Researcher: The target is the ribonuclease P protein component from Bacillota, the protein partner of an RNA enzyme that trims precursor tRNAs. What stands out at its binding site is a tryptophan on a helix, with an arginine beside it and an aspartate close by. Here are both chains, each numbered sequentially from its first residue.
Target sequence: MERMRRRADFRRCYRNGQKLGGRWMVLHLLARHAEGPGVLRVGFTVSRRVGKAVVRNRVKRRLRESLRRWVMGLSLAGDLVVAARPPAAGASYGDLDEEMGRLLRKAVRLGGAQRGGEGEGPV
Starting nanobody: QVQLQESGGGLVQAGGSLRLSCTVSGRGFELAPVGWFRQAAGKGREFVAAMYWLTDQTYHTDSVKGRFTISKDSAKNTMYLQMNSLKPEDTAVYYCAHGYSIKFSSNPKYYGNWGQGTQVTVSS

The predicted pose of the binder on its target:
Amino acid sequence: MERMRRRADFRRCYRNGQKLGGRWMVLHLLARHAEGPGVLRVGFTVSRRVGKAVVRNRVKRRLRESLRRWVMGLSLAGDLVVAARPPAAGASYGDLDEEMGRLLRKAVRLGGAQRGGEGEGPV
Amino acid sequence: QVQLQESGGGLVQAGGSLRLSCTVSGRGFELAPVGWFRQAAGKGREFVAAMYWLTDQTYHTDSVKGRFTISKDSAKNTMYLQMNSLKPEDTAVYYCAHGYSIKFSSNPKYYGNWGQGTQVTVSS
């Protein structure tokens, strides 16, 4: 997975992505099809409402590590923004990791309905 | 990395049945479709069936509908292809595969992780 750096990419993900909300975070996911190994571009948003810089950096590192562990064995393609909610400051890593997995699975459940047989393009 | 391993291929008479198995491993494998493809001699890989692990939504190509059934055993992390009423035209190497995206596709170019394949031969 690669770091999302451009402000426009964050805005596109917020505007057009599937929104998946939880207690400690919100995911915005733009899934793509890819020929060959895909690249997941990832951005993290941790607002000042979460806490001071030390707290925000800790939350960001934990969210990044959790996401990496969920997707490191996969070749997913897409753009993903993970936005921390203020309660994330007090959450354990285990809680963040479990919610990360739950929201990713929810994305599959909500986006999984497809046409039978051959799909239209990369649906 | 998601890893897949097929088993259950063999020789069977026309009208017979086989069940293929595909053991799937890797954290988060349920985040993309898992499916079966087949390749007859001299031809490209063709979509047979696929499923979403989490929703049990399934897809089958028209030529196998009513004869082949895809299913899973979550406790064993195993996907199955039950093949009934087999025809000589079903003779192929069967592959299980894992997709690159949460979106379903019947096109093999959107699948990145593949098993080694298992031969199914249907004699007349």
How does the nanobody meet that tryptophan?

Modeller: With Arg27, in CDR1. It packs on the target's Trp70 and Arg69 and forms a salt bridge with the target's Asp97, although its charge also sits close to the like charge of Arg69. Every pose here, and every effect on binding, is an estimate from modelled structures; nothing has been tested in the laboratory.

Elsewhere in CDR1, Glu30 pairs with the target's Arg105, and Leu31 packs among Leu74, Leu104, Arg105 and Val108. From CDR2, Leu54 lies on Arg105, Val108 and Arg109. CDR3 runs along the target's loop from Ala31 to Pro37, where Glu35 is the acidic residue, and reaches Ser75 and Ala77. This nanobody is the first running best, and each candidate is compared with whichever design holds that place.

Researcher: Take the first candidate, which pairs Gly28→Val in CDR1 with Tyr100→Ile in CDR3. Gly28 only grazes the target's Trp70 and Leu74. Tyr100 does more: its side chain hydrogen-bonds to the backbone of Gly36 and packs on Gly36, Pro37 and Ser75, while its backbone pairs with that of Ala77. What happens?

Modeller: The pair is predicted to impair binding severely, so the running best stays. The model finds no pose it can trust, which leaves no new contacts to read. Isoleucine cannot make the tyrosine's side-chain hydrogen bond, and that may contribute, but the two edits can't be separated.

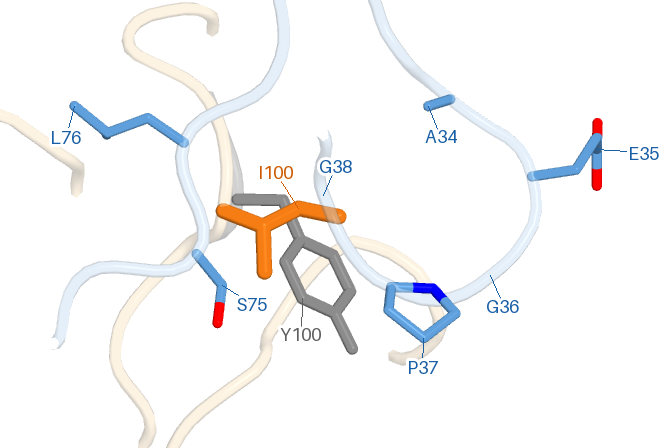
Tyr100→Ile, with the old side chain in gray, the new one in orange and target residues including Gly36, Pro37 and Ser75 in blue. Each close-up shows one of several predicted models, with close polar atoms joined by dashes; a bond that most other predictions lack is treated as absent in the text.

Researcher: Next, two CDR3 edits on the same running best: Gly99→Ala and Lys103→Ile. Gly99 has no steady contact with the target, and Lys103 packs on His33 and Val123. Does a greasier side chain at 103 matter?

Modeller: Hardly at all: predicted binding is about the same, and the edits are not carried forward. Ala99 still makes no steady contact. Ile103 moves its packing to the target's Ala31, Arg32 and His33, giving up Val123. One set of modest contacts seems to have been exchanged for another.

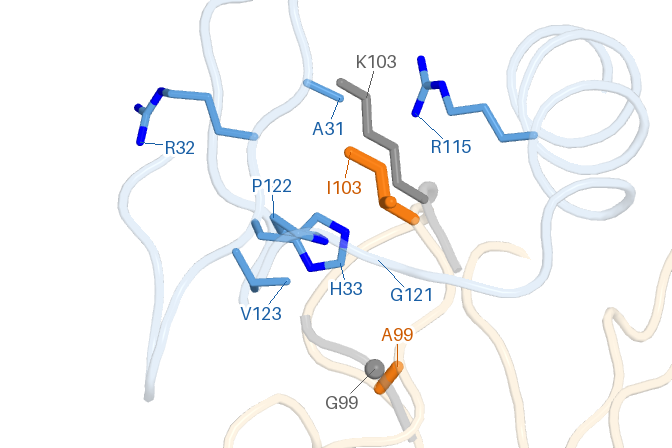
Gly99→Ala and Lys103→Ile, near the target's Ala31, Arg32, His33 and Val123.

Researcher: Now two hydrophobic residues, changed together: Leu31→Ile in CDR1 and Leu54→Phe in CDR2. Both remain nonpolar. Is that enough for the patch around Leu104, Arg105 and Val108?

Modeller: No, the pair is expected to hurt binding badly, and the running best is unchanged. Again there is no trustworthy pose. Since both replacements are hydrophobic, the likelier problem is shape: a branched isoleucine and a bulky phenylalanine may not fit where two leucines did. Which edit does the damage is unknown.

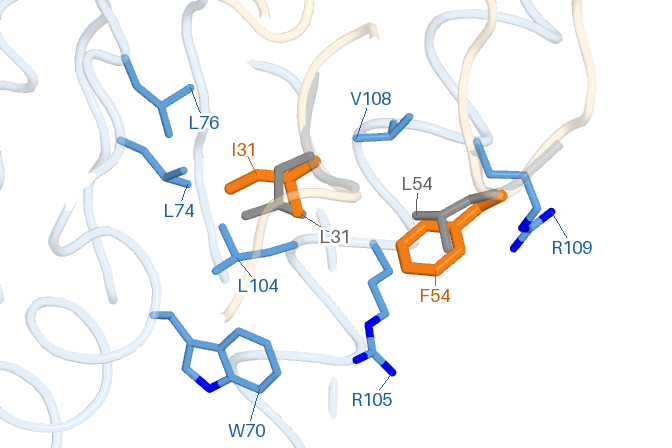
Leu31→Ile and Leu54→Phe, beside the target's Leu74, Leu104, Arg105, Val108 and Arg109.

Researcher: Consider a single edit in CDR3, Tyr110→Trp. The tyrosine packs on the target's His33, Ala34 and Pro122. What does a larger aromatic ring do?

Modeller: Predicted binding barely moves, so the tyrosine stays in the running best. Trp110 keeps His33 and Ala34 but loses Pro122, while the nanobody's Gln1 now packs on Gly73. The small loss and small gain may roughly cancel.

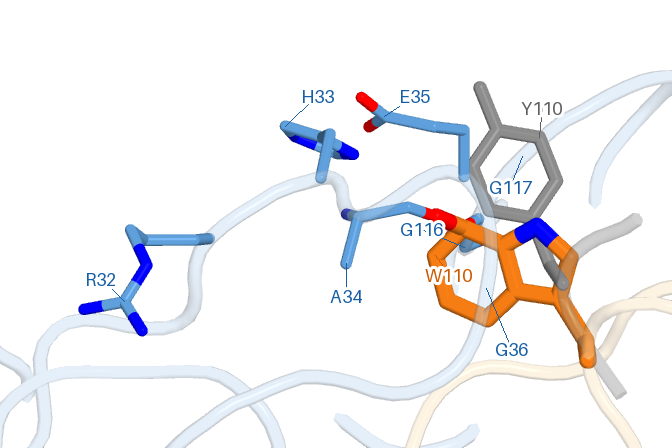
Tyr110→Trp, near the target's His33 and Ala34.

Researcher: The next candidate joins Thr55→Asp in CDR2 with Ser105→Thr in CDR3. Thr55 packs on the target's Arg109, and Ser105 makes only slight contact with His33, Gly121 and Val123. Would an acid pay off near so many arginines?

Modeller: Binding is predicted to be impaired, and neither edit is kept. Asp55 does find an arginine, forming a salt bridge with Arg115, but it leaves Arg109. Thr105 packs on His33. On paper these contacts look no poorer than the old ones, so they don't explain the result.

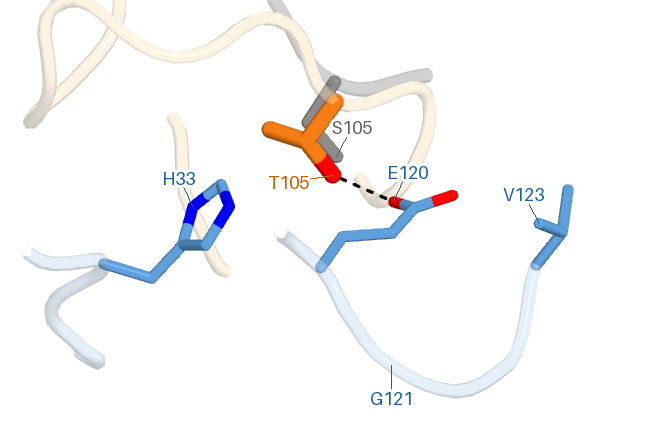
Ser105→Thr, near the target's His33, Gly121 and Val123.

Researcher: Position 55 again, this time Thr55→Val, together with Tyr100→Arg in CDR3. That places a positive charge on the Gly36 loop. How does the pair fare?

Modeller: This pair is predicted to improve binding, and it becomes the running best. Val55 still packs on Arg109. Arg100 keeps the side-chain hydrogen bond to the backbone of Gly36 and the backbone pairing with Ala77, though it gives up Pro37 and Ser75. Gln1 also gains packing on Gly73. Arginine's length and polarity may suit a loop that offers backbone to bond with, but the gain belongs to the pair.

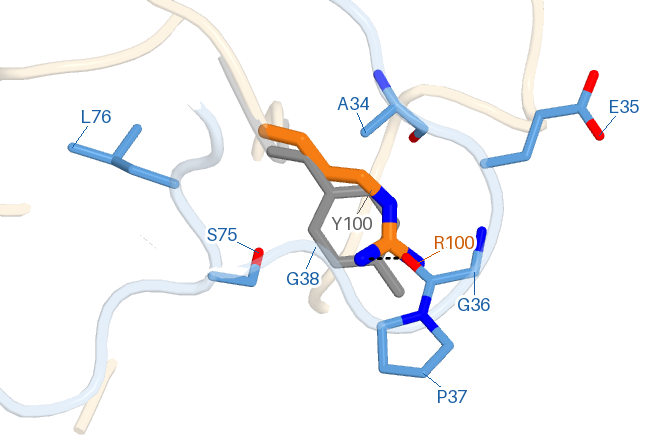
Tyr100→Arg, beside the target's Glu35, Gly36, Pro37 and Ser75.

Researcher: With Val55 and Arg100 in place, try Tyr110→Arg. In this model the tyrosine packs on His33, Ala34, Glu35 and Gly121. Does an arginine do better beside Glu35?

Modeller: It makes little difference to predicted binding, and the edit is not carried forward. Arg110 holds on to His33 alone, and no salt bridge with Glu35 appears. Arg100 gains packing on Pro37. The lost tyrosine packing may be offset there, though the contacts don't settle it.

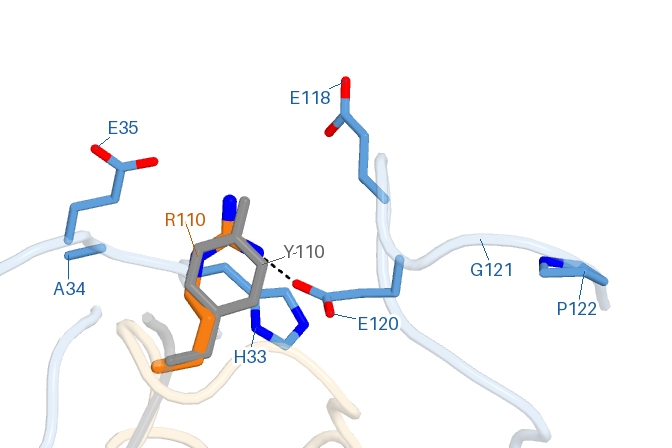
Tyr110→Arg, near the target's His33, Ala34, Glu35 and Gly121.

Researcher: What about Arg100→Tyr, which restores the starting residue, combined with Lys103→Ser? Lys103 now makes only slight contact with His33 and Gln114.

Modeller: The combination is expected to hurt, so Arg100 and Lys103 remain. Tyr100 packs on Pro37 and Ser75, but it loses the hydrogen bond to Gly36, and its backbone pairs with Ser75 instead of Ala77. Ser103 gains a hydrogen bond to Arg115, and Gln1 loses Gly73. The lost hold on Gly36 is a plausible cause, with the caveat that both positions changed.

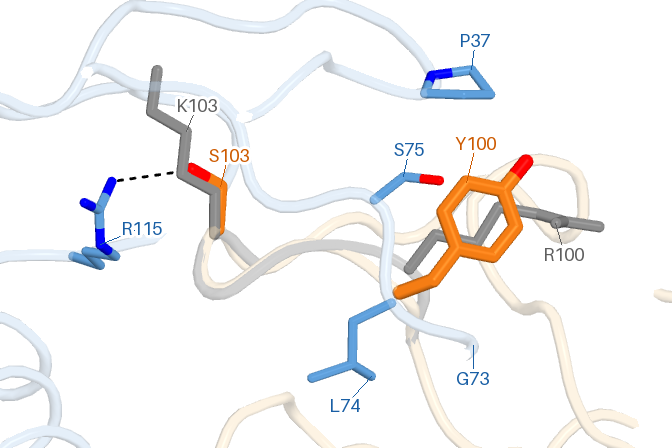
Arg100→Tyr and Lys103→Ser, with the old binder laid onto the new pose, near the target's Pro37, Ser75 and Arg115.

Researcher: Turn to the edge of CDR2, with Tyr59→Asn alone. The tyrosine packs on the target's Gly116. Is that contact worth anything?

Modeller: Apparently little. Predicted binding is about the same, although Asn59 has no steady contact with the target at all. Packing against a single glycine probably contributes little here. The running best keeps its tyrosine.

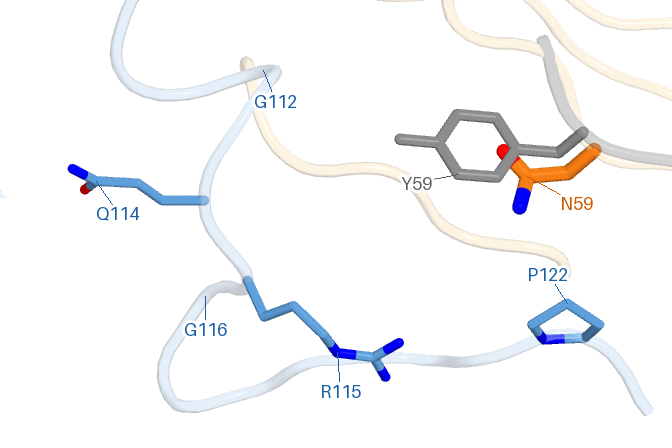
Tyr59→Asn, near the target's Gly116.

Researcher: Back to the tryptophan, with Arg27→Thr. This removes the positive charge next to Arg69, but also the partner of Asp97. Which counts for more?

Modeller: The edit is predicted to impair binding, which suggests the partnership with Asp97 does. Thr27 still packs on Arg69 and Trp70, but it is uncharged and the salt bridge is gone. Being rid of the like charge near Arg69 doesn't appear to make up for that. Arg27 stays.

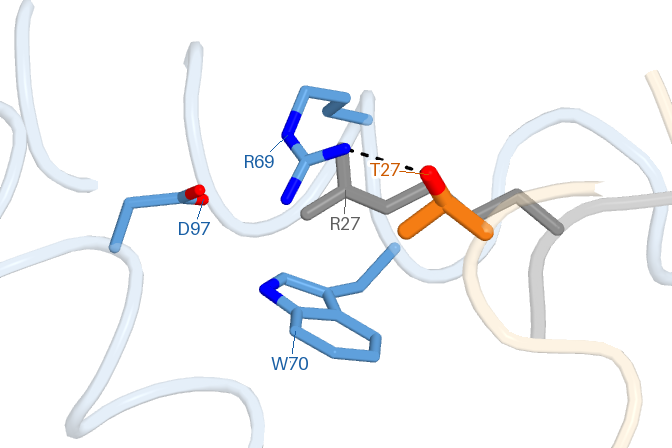
Arg27→Thr, beside the target's Arg69, Trp70 and Asp97.

Researcher: Now Leu54→Phe returns, paired with Lys103→Arg. How does the running best respond?

Modeller: Binding is expected to suffer, and both edits are dropped. Phe54 touches only Arg105, where Leu54 also covered Val108 and Arg109. Arg103 packs on His33 and Arg115, but its charge lies close to the like charge of Arg115. Tyr110 also loses Glu35. Poorer packing at 54 and repulsion at 103 are both reasonable suspects, and this candidate can't tell them apart.

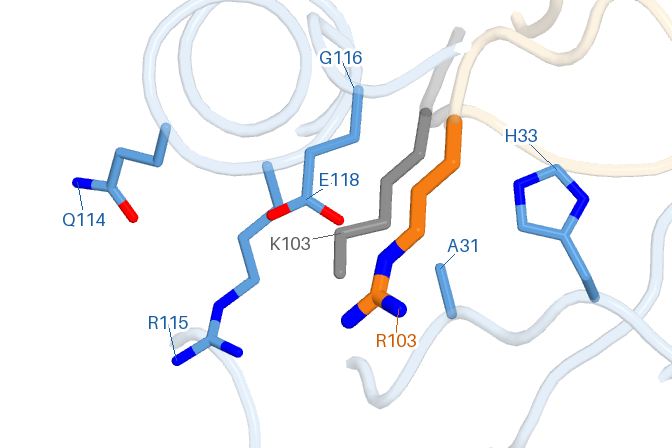
Lys103→Arg, near the target's His33 and Arg115.

Researcher: If Trp70 invites stacking, does Arg27→Trp work?

Modeller: It is predicted to impair binding, so Arg27 is retained. Trp27 packs on Arg69 and Trp70, just as the arginine does, but it cannot form the salt bridge with Asp97. The framework residue Val2 also loses its packing on Leu74. As with threonine, contact with Trp70 survives and the charge pairing does not, which again points to Asp97.

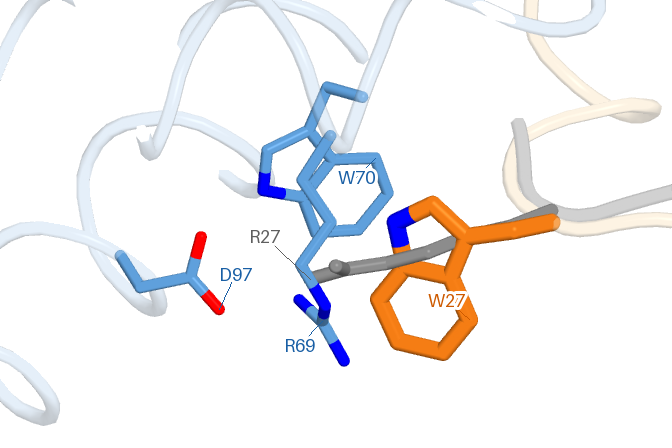
Arg27→Trp, beside the target's Arg69, Trp70 and Asp97.

Researcher: The next candidate reverses a charge in CDR1, Glu30→Arg, and adds Asn107→Ser in CDR3. Glu30 is paired with the target's Arg105, while Asn107 has no steady contact. What follows?

Modeller: A severe loss of predicted binding, with no pose worth trusting. The running best is unchanged. An arginine at 30 would face Arg105 with the same charge, so repulsion in place of a salt bridge is the likely reason, though Asn107→Ser isn't tested separately.

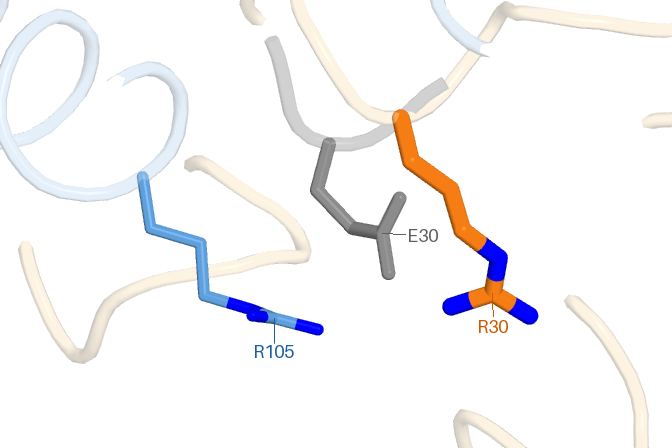
Glu30→Arg, facing the target's Arg105.

Researcher: Suppose Leu54→Met is combined with Arg100→Tyr. Methionine is nonpolar and flexible. Can it replace the leucine?

Modeller: Not in this pairing, which is predicted to weaken binding greatly and is set aside. Met54 has no steady contact, so Arg105, Val108 and Arg109 all lose their cover from that position. Leu31 also comes off Arg105. Tyr100, meanwhile, recovers its full starting set of contacts, including Gly36 and Ala77. The lost packing at 54 therefore looks the likelier cause, without being proven.

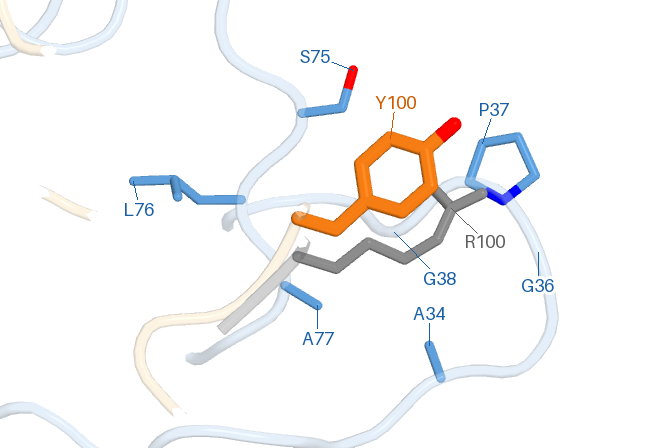
Arg100→Tyr, near the target's Gly36, Pro37, Ser75 and Ala77.

Researcher: Two more CDR3 positions, Phe104→Leu and Gly112→Tyr. Phe104 only brushes Glu118 and Gly119, and Gly112 only brushes Ser75. Is there something to gain?

Modeller: The candidate is expected to hurt binding despite several new contacts, and it is not kept. The binder's Leu104 and Ser106 pack on Pro122, and Tyr112 packs on Ser75 with a side-chain hydrogen bond to the backbone of Gly73. Against that, Val2 loses Leu74 and Tyr110 loses Glu35. The contacts alone don't show why the balance is unfavorable.

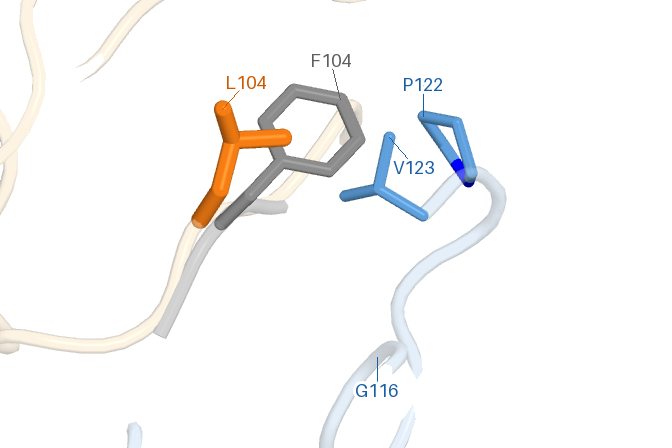
Phe104→Leu, near the target's Gly116, Pro122 and Val123.

Researcher: Close by, try Asn113→Leu alone. The asparagine makes slight contact with Gly73 and Ser75.

Modeller: Binding is predicted to improve, and Leu113 joins the running best. It packs properly on Ser75, while Tyr110 loses its packing on Glu35. A nonpolar side chain probably gains more from being covered here than a polar asparagine. As the only edit, it can take the credit.

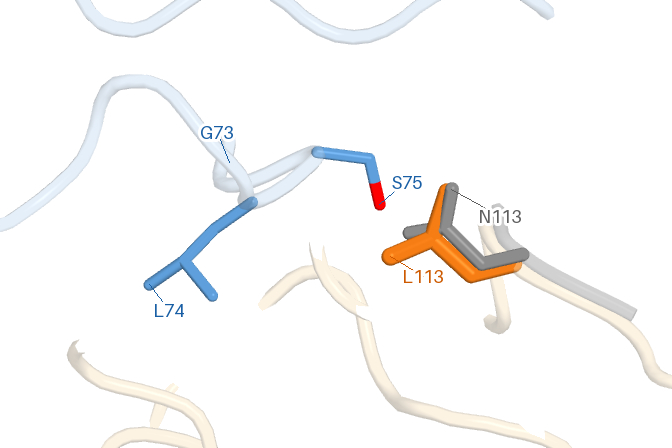
Asn113→Leu, beside the target's Gly73, Leu74 and Ser75.

Researcher: On that background, combine Lys103→Leu with Tyr110→Arg. Lys103 currently packs on Ala31 and Val123, and Tyr110 on His33 and Ala34. What do the predictions say?

Modeller: They expect the pair to help, and it replaces the running best. Leu103 packs on Ala31, Arg32 and His33. Arg110 keeps His33 and now forms a salt bridge with Glu35. Asn107 gains a hydrogen bond to Glu35, Ser101 one to the backbone of Arg32, and Arg100 packs on Ala34. Lys109 gives up its own salt bridge with Glu35. Opposite charges at 110 and a nonpolar fit at 103 may both contribute, but they arrive together.

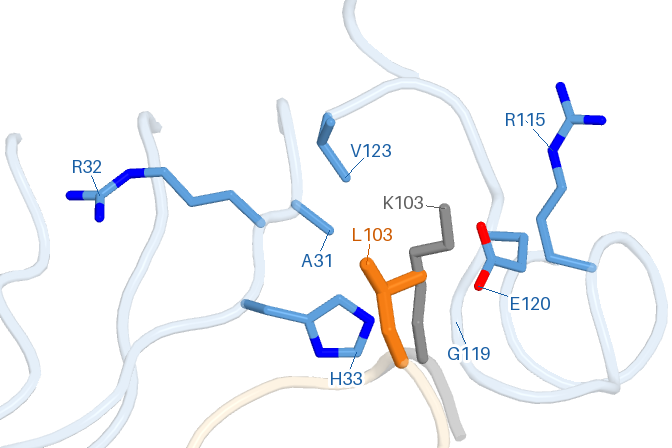
Lys103→Leu, near the target's Ala31, Arg32, His33 and Val123.

Researcher: Which design is the best overall?

Modeller: This one, carrying Val55, Arg100, Leu103, Arg110 and Leu113. Its predicted binding is far better than the starting nanobody's, and its modelled pose is confident.
Final nanobody: QVQLQESGGGLVQAGGSLRLSCTVSGRGFELAPVGWFRQAAGKGREFVAAMYWLVDQTYHTDSVKGRFTISKDSAKNTMYLQMNSLKPEDTAVYYCAHGRSILFSSNPKRYGLWGQGTQVTVSS

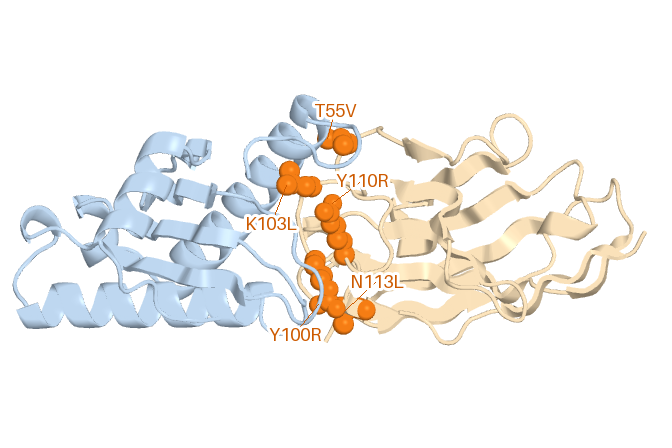
The whole final complex, with the target in pale blue, the nanobody in pale orange and the side chains that differ from the start as orange spheres.

Researcher: So what does this target want from a binder?

Modeller: The predictions favor charges matched to its own. Position 27 wants an arginine for Asp97: threonine and tryptophan each keep the packing on Trp70, yet each is predicted to be worse. Position 30 wants an acid for Arg105, and a positive charge there looks hazardous, although that edit had company.

Between those charges, the target favors close-fitting hydrophobic packing. Leucine at 54 covers Arg105, Val108 and Arg109, and every candidate replacing it with phenylalanine or methionine does worse, always alongside another edit. Leucine at 31 also seems best left alone, on thinner evidence. Leucine at 113, over Ser75, has the clearest support among the gains. At 55, valine is in a favorable pair and aspartate in an unfavorable one, so a small nonpolar side chain is the safer choice over Arg109.

Along the Ala31 to Pro37 loop, arginine at 100 is favored for Gly36, though it was never tested alone. At 103, leucine belongs to a helpful pair and isoleucine to a neutral one, while serine and arginine appear in harmful ones, so a nonpolar side chain is the reasonable choice. Arginine at 110 is neutral alone but part of a gain once it reaches Glu35. Tyr59 appears free to change.

What to avoid is trading a salt bridge for packing alone, placing positive charge against the target's arginines without an acid in reach, and counting new contacts as proof of better binding.